# Changing a minibinder against an Aquimarina intermedia outer membrane protein

The target is the outer membrane protein with a beta-barrel domain from Aquimarina intermedia.

Target sequence: MMCAIHFAQDKPIRIAVHYPISLSDNANNVDGIVGANIKYSIYESPILTLGASYTLDYFRNAEIQNVFEVKNNAFFNHLDLYSEFKLPGIQKLHPYVSLGYTLLYNSFESTANDFTYSENDMPFQSNEKTTDSSHGANLKLGLSYDITSVIFIQTYYQYLKIFDKEIYYEGVDNVAYNHLTIGIGFKF

Starting binder sequence: SGSFFKQKQAKVLMRNMEKIMKQLAERLKQLKESSDSDDDEENEEEIEKIEELFELVIEEMEEFFEKHNMPYPEDELKDLKKAVFDLQ

The predicted pose of the binder on its target:
Amino acid sequence: MMCAIHFAQDKPIRIAVHYPISLSDNANNVDGIVGANIKYSIYESPILTLGASYTLDYFRNAEIQNVFEVKNNAFFNHLDLYSEFKLPGIQKLHPYVSLGYTLLYNSFESTANDFTYSENDMPFQSNEKTTDSSHGANLKLGLSYDITSVIFIQTYYQYLKIFDKEIYYEGVDNVAYNHLTIGIGFKF
Amino acid sequence: SGSFFKQKQAKVLMRNMEKIMKQLAERLKQLKESSDSDDDEENEEEIEKIEELFELVIEEMEEFFEKHNMPYPEDELKDLKKAVFDLQ
Repeated sequence: MMCAIHFAQDKPIRIAVHYPISLSDNANNVDGIVGANIKYSIYESPILTLGASYTLDYFRNAEIQNVFEVKNNAFFNHLDLYSEFKLPGIQKLHPYVSLGYTLLYNSFESTANDFTYSENDMPFQSNEKTTDSSHGANLKLGLSYDITSVIFIQTYYQYLKIFDKEIYYEGVDNVAYNHLTIGIGFKF
Repeated sequence: SGSFFKQKQAKVLMRNMEKIMKQLAERLKQLKESSDSDDDEENEEEIEKIEELFELVIEEMEEFFEKHNMPYPEDELKDLKKAVFDLQ
């Protein structure tokens, strides 16, 4: 008689890689490069899964002018509680919602371009770099689709609010970001 | 209003601009102190190029703020220009 029932069929870990896309009307957004997430299932029932997740998203931006280049690297760390829902009649499709905390780490750099204006080759030392951190909250609404018992794809919309009280220039406040993400993952 | 990220980029840009303008001001001071040599005409050409670069640096900063819908940083520019001119 089989005694394997406690080990079988509960794959509580999900790991995915994904591509985050900024959906914003302000043309000043950073560009999504790549991200990854891990989900851990805490509770599973016939109608839903509840768990916790960690997501790391990498974004980058650069802008080049005649004299100066400015750029940044942004690392979003999302710590979320999530729920996946099991739809009657569509067992492979799982609507997904999550809510949680965001830690944003930034590196900003400005460099001067080549000596485009000096015929005397006057050297300029012109590199400024800083790092900072911010925090916020995020909400994800999405869909996960099981291709096999192990492989899934997922997509979600994410609303992100960054709470940063430093206002360097008049007229700029904390901002909200909208991200669309698509990825592929594996259940363990 | 402007982007959170562009606002922080603007801060780094302003500090880098200050570095460049201070270097230019120091070079300009050196050229004026050596102007009693036989190379006055060459020094005047370099002085004109440095003054043109001051204007270009300021123009690029202004364009960055305008492009990203940030208010003109009048007070910061005034303080920067004063600090640079005090080095001369």

Nothing here is measured; all structures and outcomes are computed predictions.

Design 1. What is the expected outcome of V12I and E60H in the starting binder, our baseline? Prediction: Probably diminished binding, so the baseline stays. In helix 1, I12 keeps valine's contacts and adds target K129. In helix 2, E60 hydrogen-bonds to the backbone of target N66, V67 and F68, whereas histidine reaches only N66. Losing a carboxylate suited to backbone NH groups is the likelier cause.

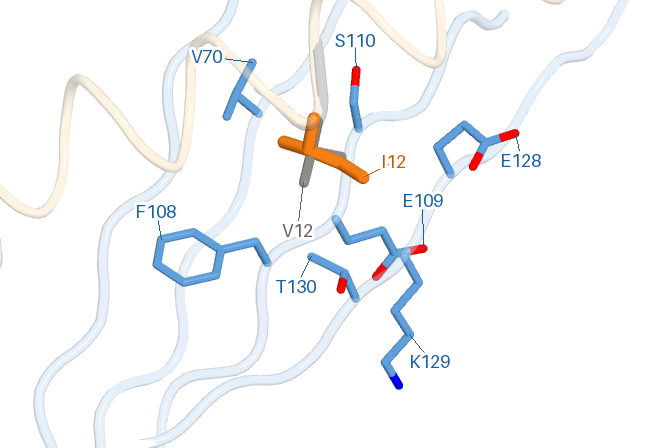
V12I beside target F108, S110, E128 and K129, with the old side chain gray, the new one orange and target residues blue. Here and below, any dashes link polar atoms that lie close in one sampled model; a bond that most other predictions lack is treated as absent in the text.

Design 2. If the baseline acquires F5Y and L13E, which way does binding move? Prediction: Sharply downward, most likely, and neither change is kept. In helix 1, Y5 trades target F76 and L104 for N72. Binder E13 gains a hydrogen bond to target S110 but puts a charge against hydrophobic F68 and V70, which may be costly. Binder K6 and Q9 also lose their hydrogen bonds to target N61.

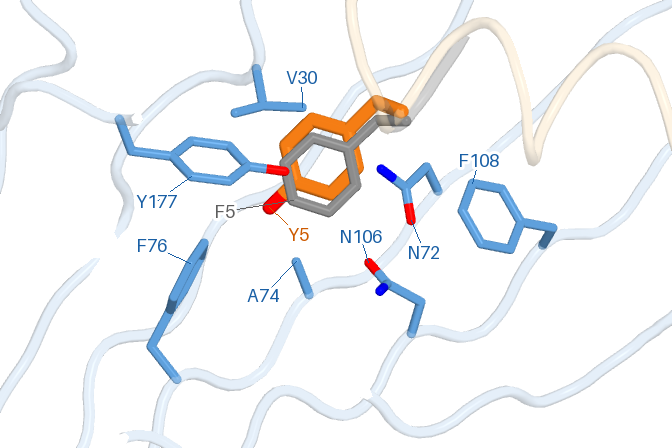
F5Y among target V30, N72, F76, F108 and Y177.

Design 3. How do L53I and L56R alter the way the binder recognises the target? Prediction: Recognition is about the same, and the baseline stands. Binder position 53, in helix 2, moves from target Y117 to F115 and F124, while R56 only grazes the V67 that leucine rests against. The gains and losses in hydrophobic contact may offset each other.

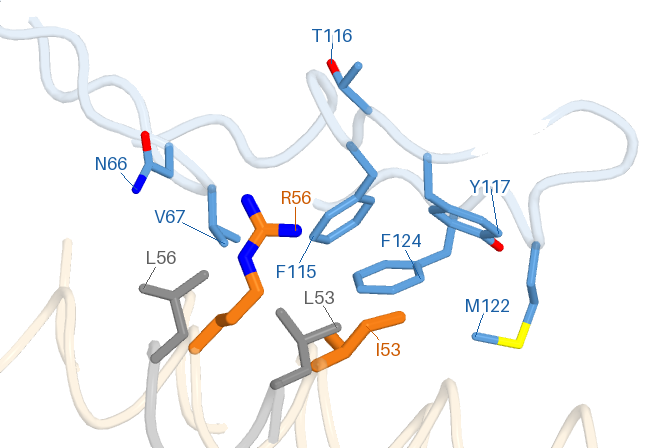
L53I and L56R near target V67, F115, Y117 and F124.

Design 4. Could you tell me whether Q7R and Q23S improve the binder's affinity? Prediction: No, affinity is roughly steady, so both are set aside. In helix 1, R7 exchanges glutamine's hydrogen bonds to the backbone of target Y168 and Y169 for salt bridges with E170 and D173, plausibly an even trade. Shortening binder Q23 removes only faint contact around target F124.

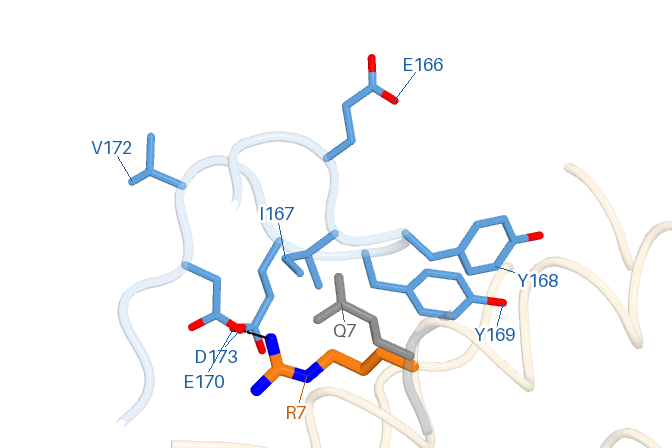
Q7R beside target Y168, Y169, E170 and D173.

Design 5. Do Q7F and E60L reduce the binder's affinity? Prediction: Yes, they reduce it, and both are dropped. Binder F7 lies against target I167, and binder L60 against target N66 and F68. Neither nonpolar side chain can make its predecessor's hydrogen bonds to the target backbone, which probably matters more than the packing it offers.

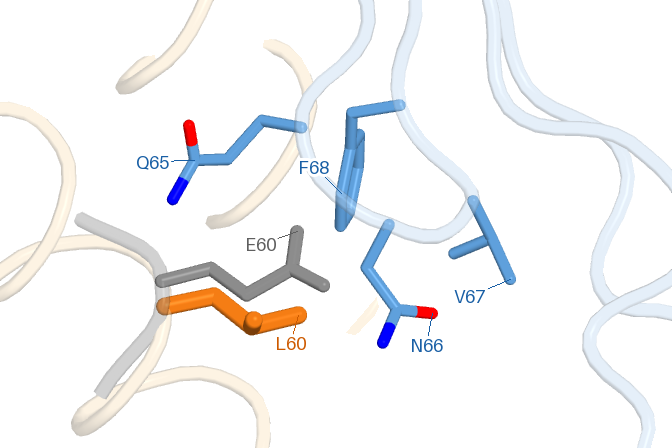
E60L beside target Q65, N66, V67 and F68.

Design 6. If K6R and K8A are the only differences from the baseline, does binding remain the same? Prediction: No, it decreases greatly, and the baseline holds. In helix 1, K6 bonds with target N61 and E63, while K8 forms salt bridges with target D132 and D164. Alanine cannot pair with those acids, a possible cause, but the altered binder is placed too uncertainly to describe its contacts.

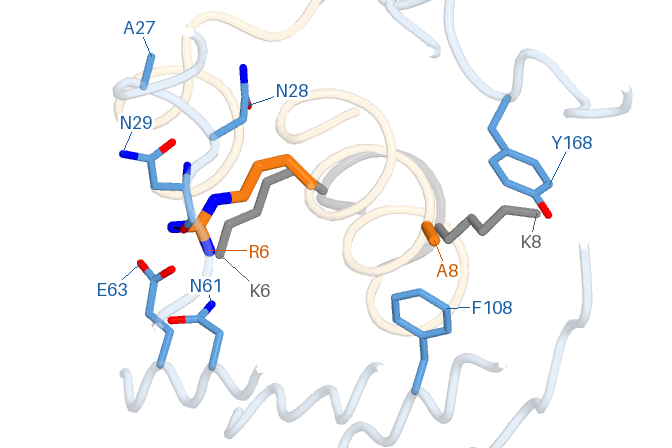
K6R and K8A with target N61, E63, F108 and Y168.

Design 7. What is the expected binding outcome of F65L and K67H? Prediction: Probably weaker binding, so neither is carried forward. In helix 2, F65 rests on target Y169 and K67 forms a salt bridge with target E63. Neither replacement holds a lasting contact, presumably because leucine is smaller than phenylalanine and histidine lacks lysine's reach and dependable charge.

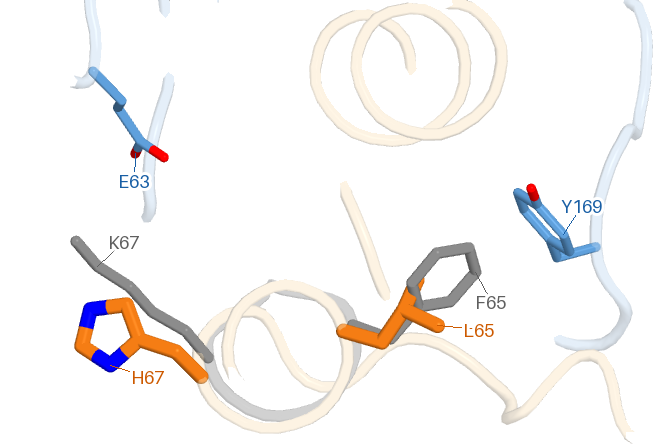
F65L and K67H with target Y169 and E63.

Design 8. Suppose the baseline takes on V12K and R27S: where does binding go? Prediction: Far downward, most likely, and the pair is discarded. Binder V12 nestles against target F108, E109, S110, E128 and T130, whereas binder R27 has no regular partner. No reliable arrangement emerges for the new complex, so it is only an inference that long, charged lysine fits poorly against these strands.

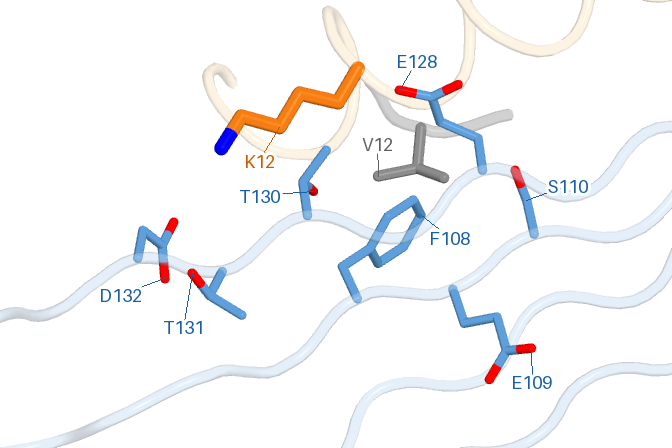
V12K near target F108, S110, E128 and T130.

Design 9. How do F5P and L13A affect recognition of the target? Prediction: Recognition worsens, and the baseline remains. Binder P5 merely brushes the patch around target F108 and Y177 that phenylalanine covers. Binder A13 keeps target F68 but loses V70, and binder N16, I20 and V57 all slip off target F68. Thinner packing there may explain the decline, though the two changes are not separated.

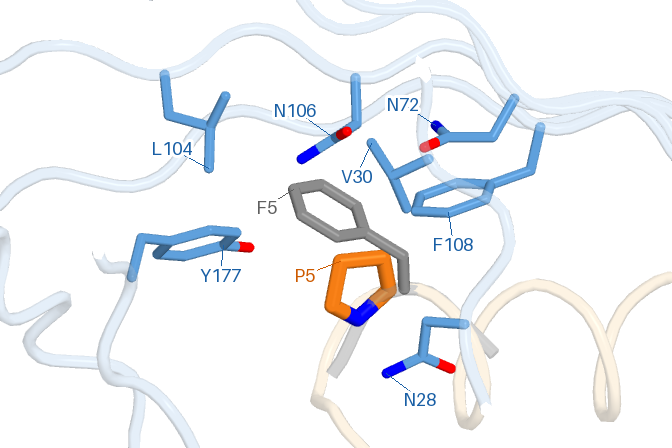
F5P near target V30, N72, F108 and Y177.

Design 10. Would you say F5I and A10W improve the binder's affinity? Prediction: No, affinity drops, and both are left behind. Binder I5 only skims target F108 and Y168, and W10 makes less contact with target Y169 than alanine does. The binder shifts, its K6 leaving target N61 and E63 for D132, S134 and D164. Bulky tryptophan may be displacing helix 1.

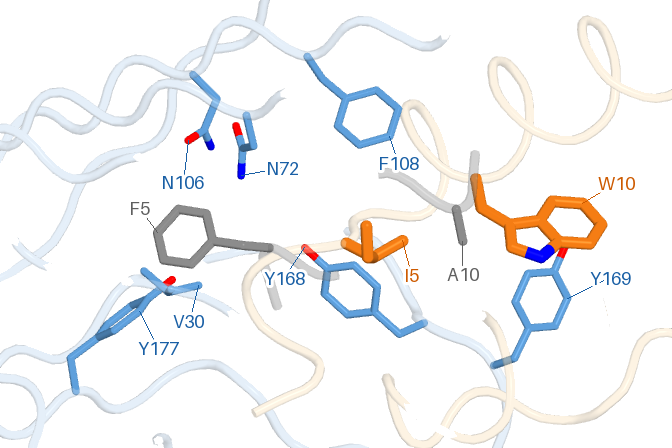
F5I and A10W with target F108, Y168, Y169 and Y177.

Design 11. Do S1K and R15D lower affinity for the target? Prediction: No, they leave it about as is, and the baseline is retained. At the binder's N-terminus, K1 meets target D173, where serine only grazes G171. In helix 1, D15 replaces a salt bridge to target E128 with a nearby like charge. Either that bridge contributes little or the new contact compensates.

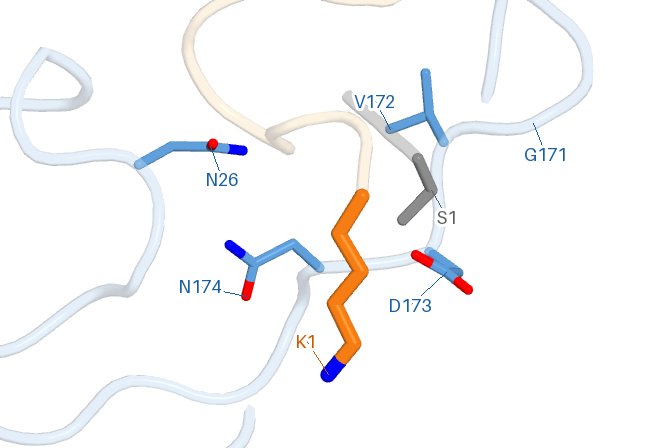
S1K near target G171, V172 and D173.

Design 12. With E60K and E76M as the only differences, is binding the same as the baseline's? Prediction: No, it falls steeply, so neither stays. Binder K60 scarcely reaches target N66, and glutamate's hydrogen bonds to the target backbone are gone. In helix 3, M76 swaps a faint touch on target Y169 for packing against Y168. The charge reversal at binder position 60 is the likelier culprit, consistent with the histidine and leucine designs there.

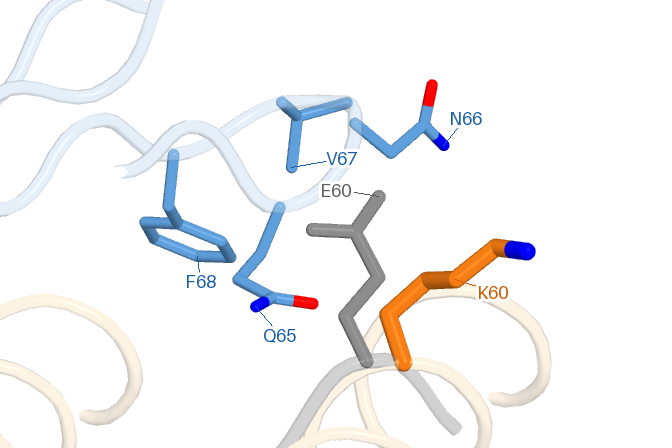
E60K beside target Q65, N66, V67 and F68.

Design 13. What do I20L and L24M do to recognition of the target? Prediction: Recognition improves, and this design becomes the baseline. In helix 1, L20 keeps target F68 and F124 while exchanging polar S126 for A112, and M24 stays on target F124. Binder R27 and I50 now meet that ring too, and the backbone of binder N16 hydrogen-bonds to target S126. Together, the changes seem to enclose target F124 more fully.

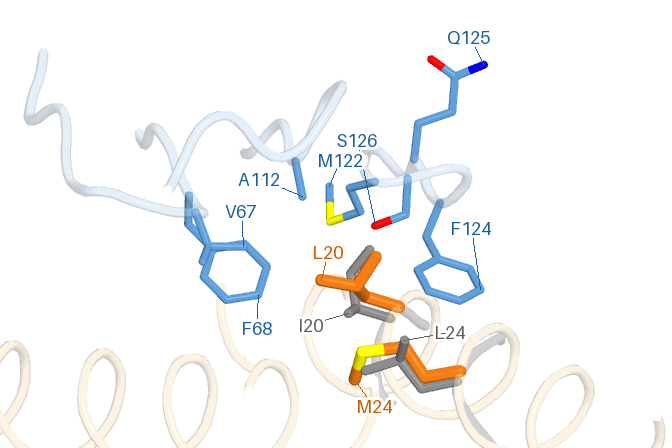
I20L and L24M among target F68, A112, F124 and S126.

Design 14. Can you tell me whether F4Y and P73L raise the new baseline's affinity? Prediction: No, affinity is essentially steady, and neither is adopted. In helix 1, Y4 keeps target D164, trades I162 for L104 and V175, and hydrogen-bonds to S134. Binder loop residue L73 touches target Y169 as proline does, but binder A10 and F65 lose that tyrosine, perhaps cancelling any gain.

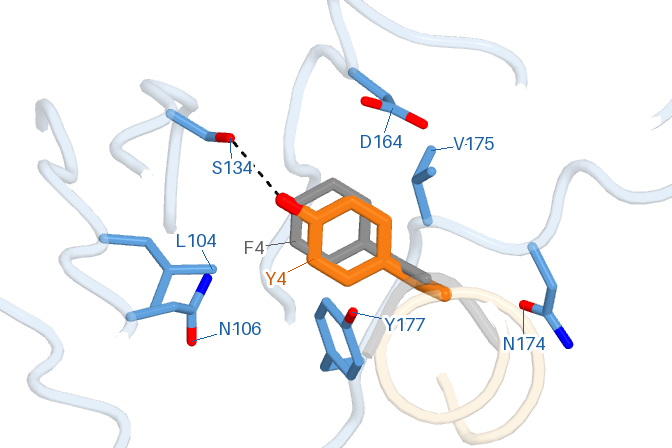
F4Y near target L104, S134, D164 and V175.

Design 15. Do F5P and L53M reduce the binder's affinity? Prediction: No, they raise it, and both are kept. In helix 2, M53 holds target F124 and exchanges F115 for D114 and Y117. Binder P5 retains only target Y177 from phenylalanine's broad patch, so contacts alone do not explain the gain. Flexible methionine may suit the target loop, and proline is often tolerated at the start of a helix, but neither can be credited alone.

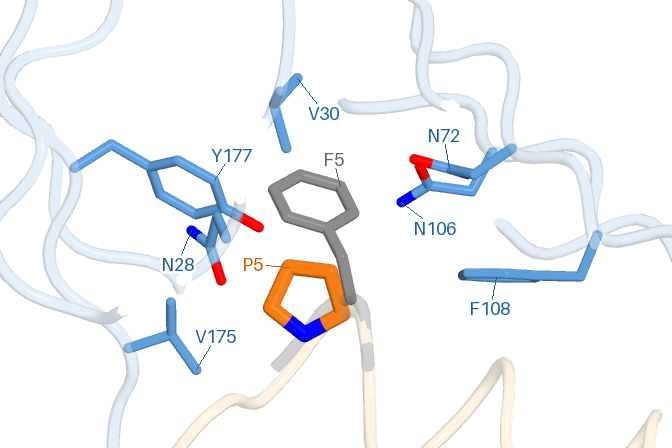
F5P near target V30, F108, V175 and Y177.

The best design overall is design 15, which carries F5P, I20L, L24M and L53M and is predicted to bind far better than the starting binder.

Final sequence: SGSFPKQKQAKVLMRNMEKLMKQMAERLKQLKESSDSDDDEENEEEIEKIEEMFELVIEEMEEFFEKHNMPYPEDELKDLKKAVFDLQ

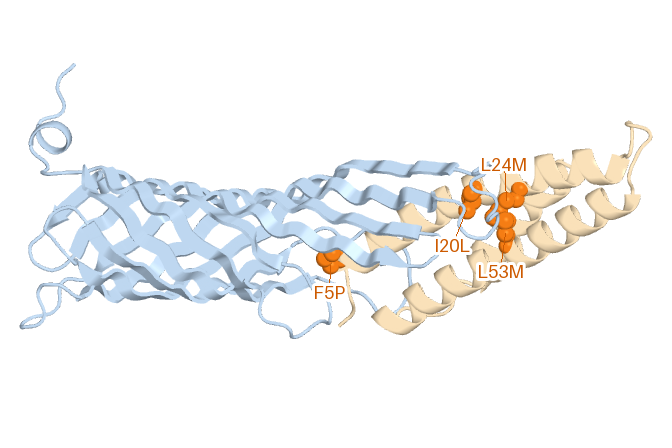
The whole final complex, with the target pale blue, the binder pale orange and the side chains of F5P, I20L, L24M and L53M as orange spheres.

What does this target want from a binder? The predictions favor hydrophobic side chains around target F68, V70 and F124, supplied by binder L13, M17, L20, M24, M53 and V57, with compact V12 against the strand bearing target F108. They also favor glutamate at binder position 60, facing the backbone of target N66 to F68, and lysines opposite the target's acids: binder K6 and K67 at E63, and binder K8 at D132 and D164. Binder N16, never varied, adds hydrogen bonds to target S110, S126 and N127. Binder position 5 need not be aromatic, and positions 7, 15 and 56 show some tolerance.

Because the changes come in pairs, individual effects remain inferences. With that caution, the predictions favor avoiding charge at binder positions 12 and 13, alanine at 8 or 13, bulk at 10, the joint loss of F65 and K67, and replacement of E60.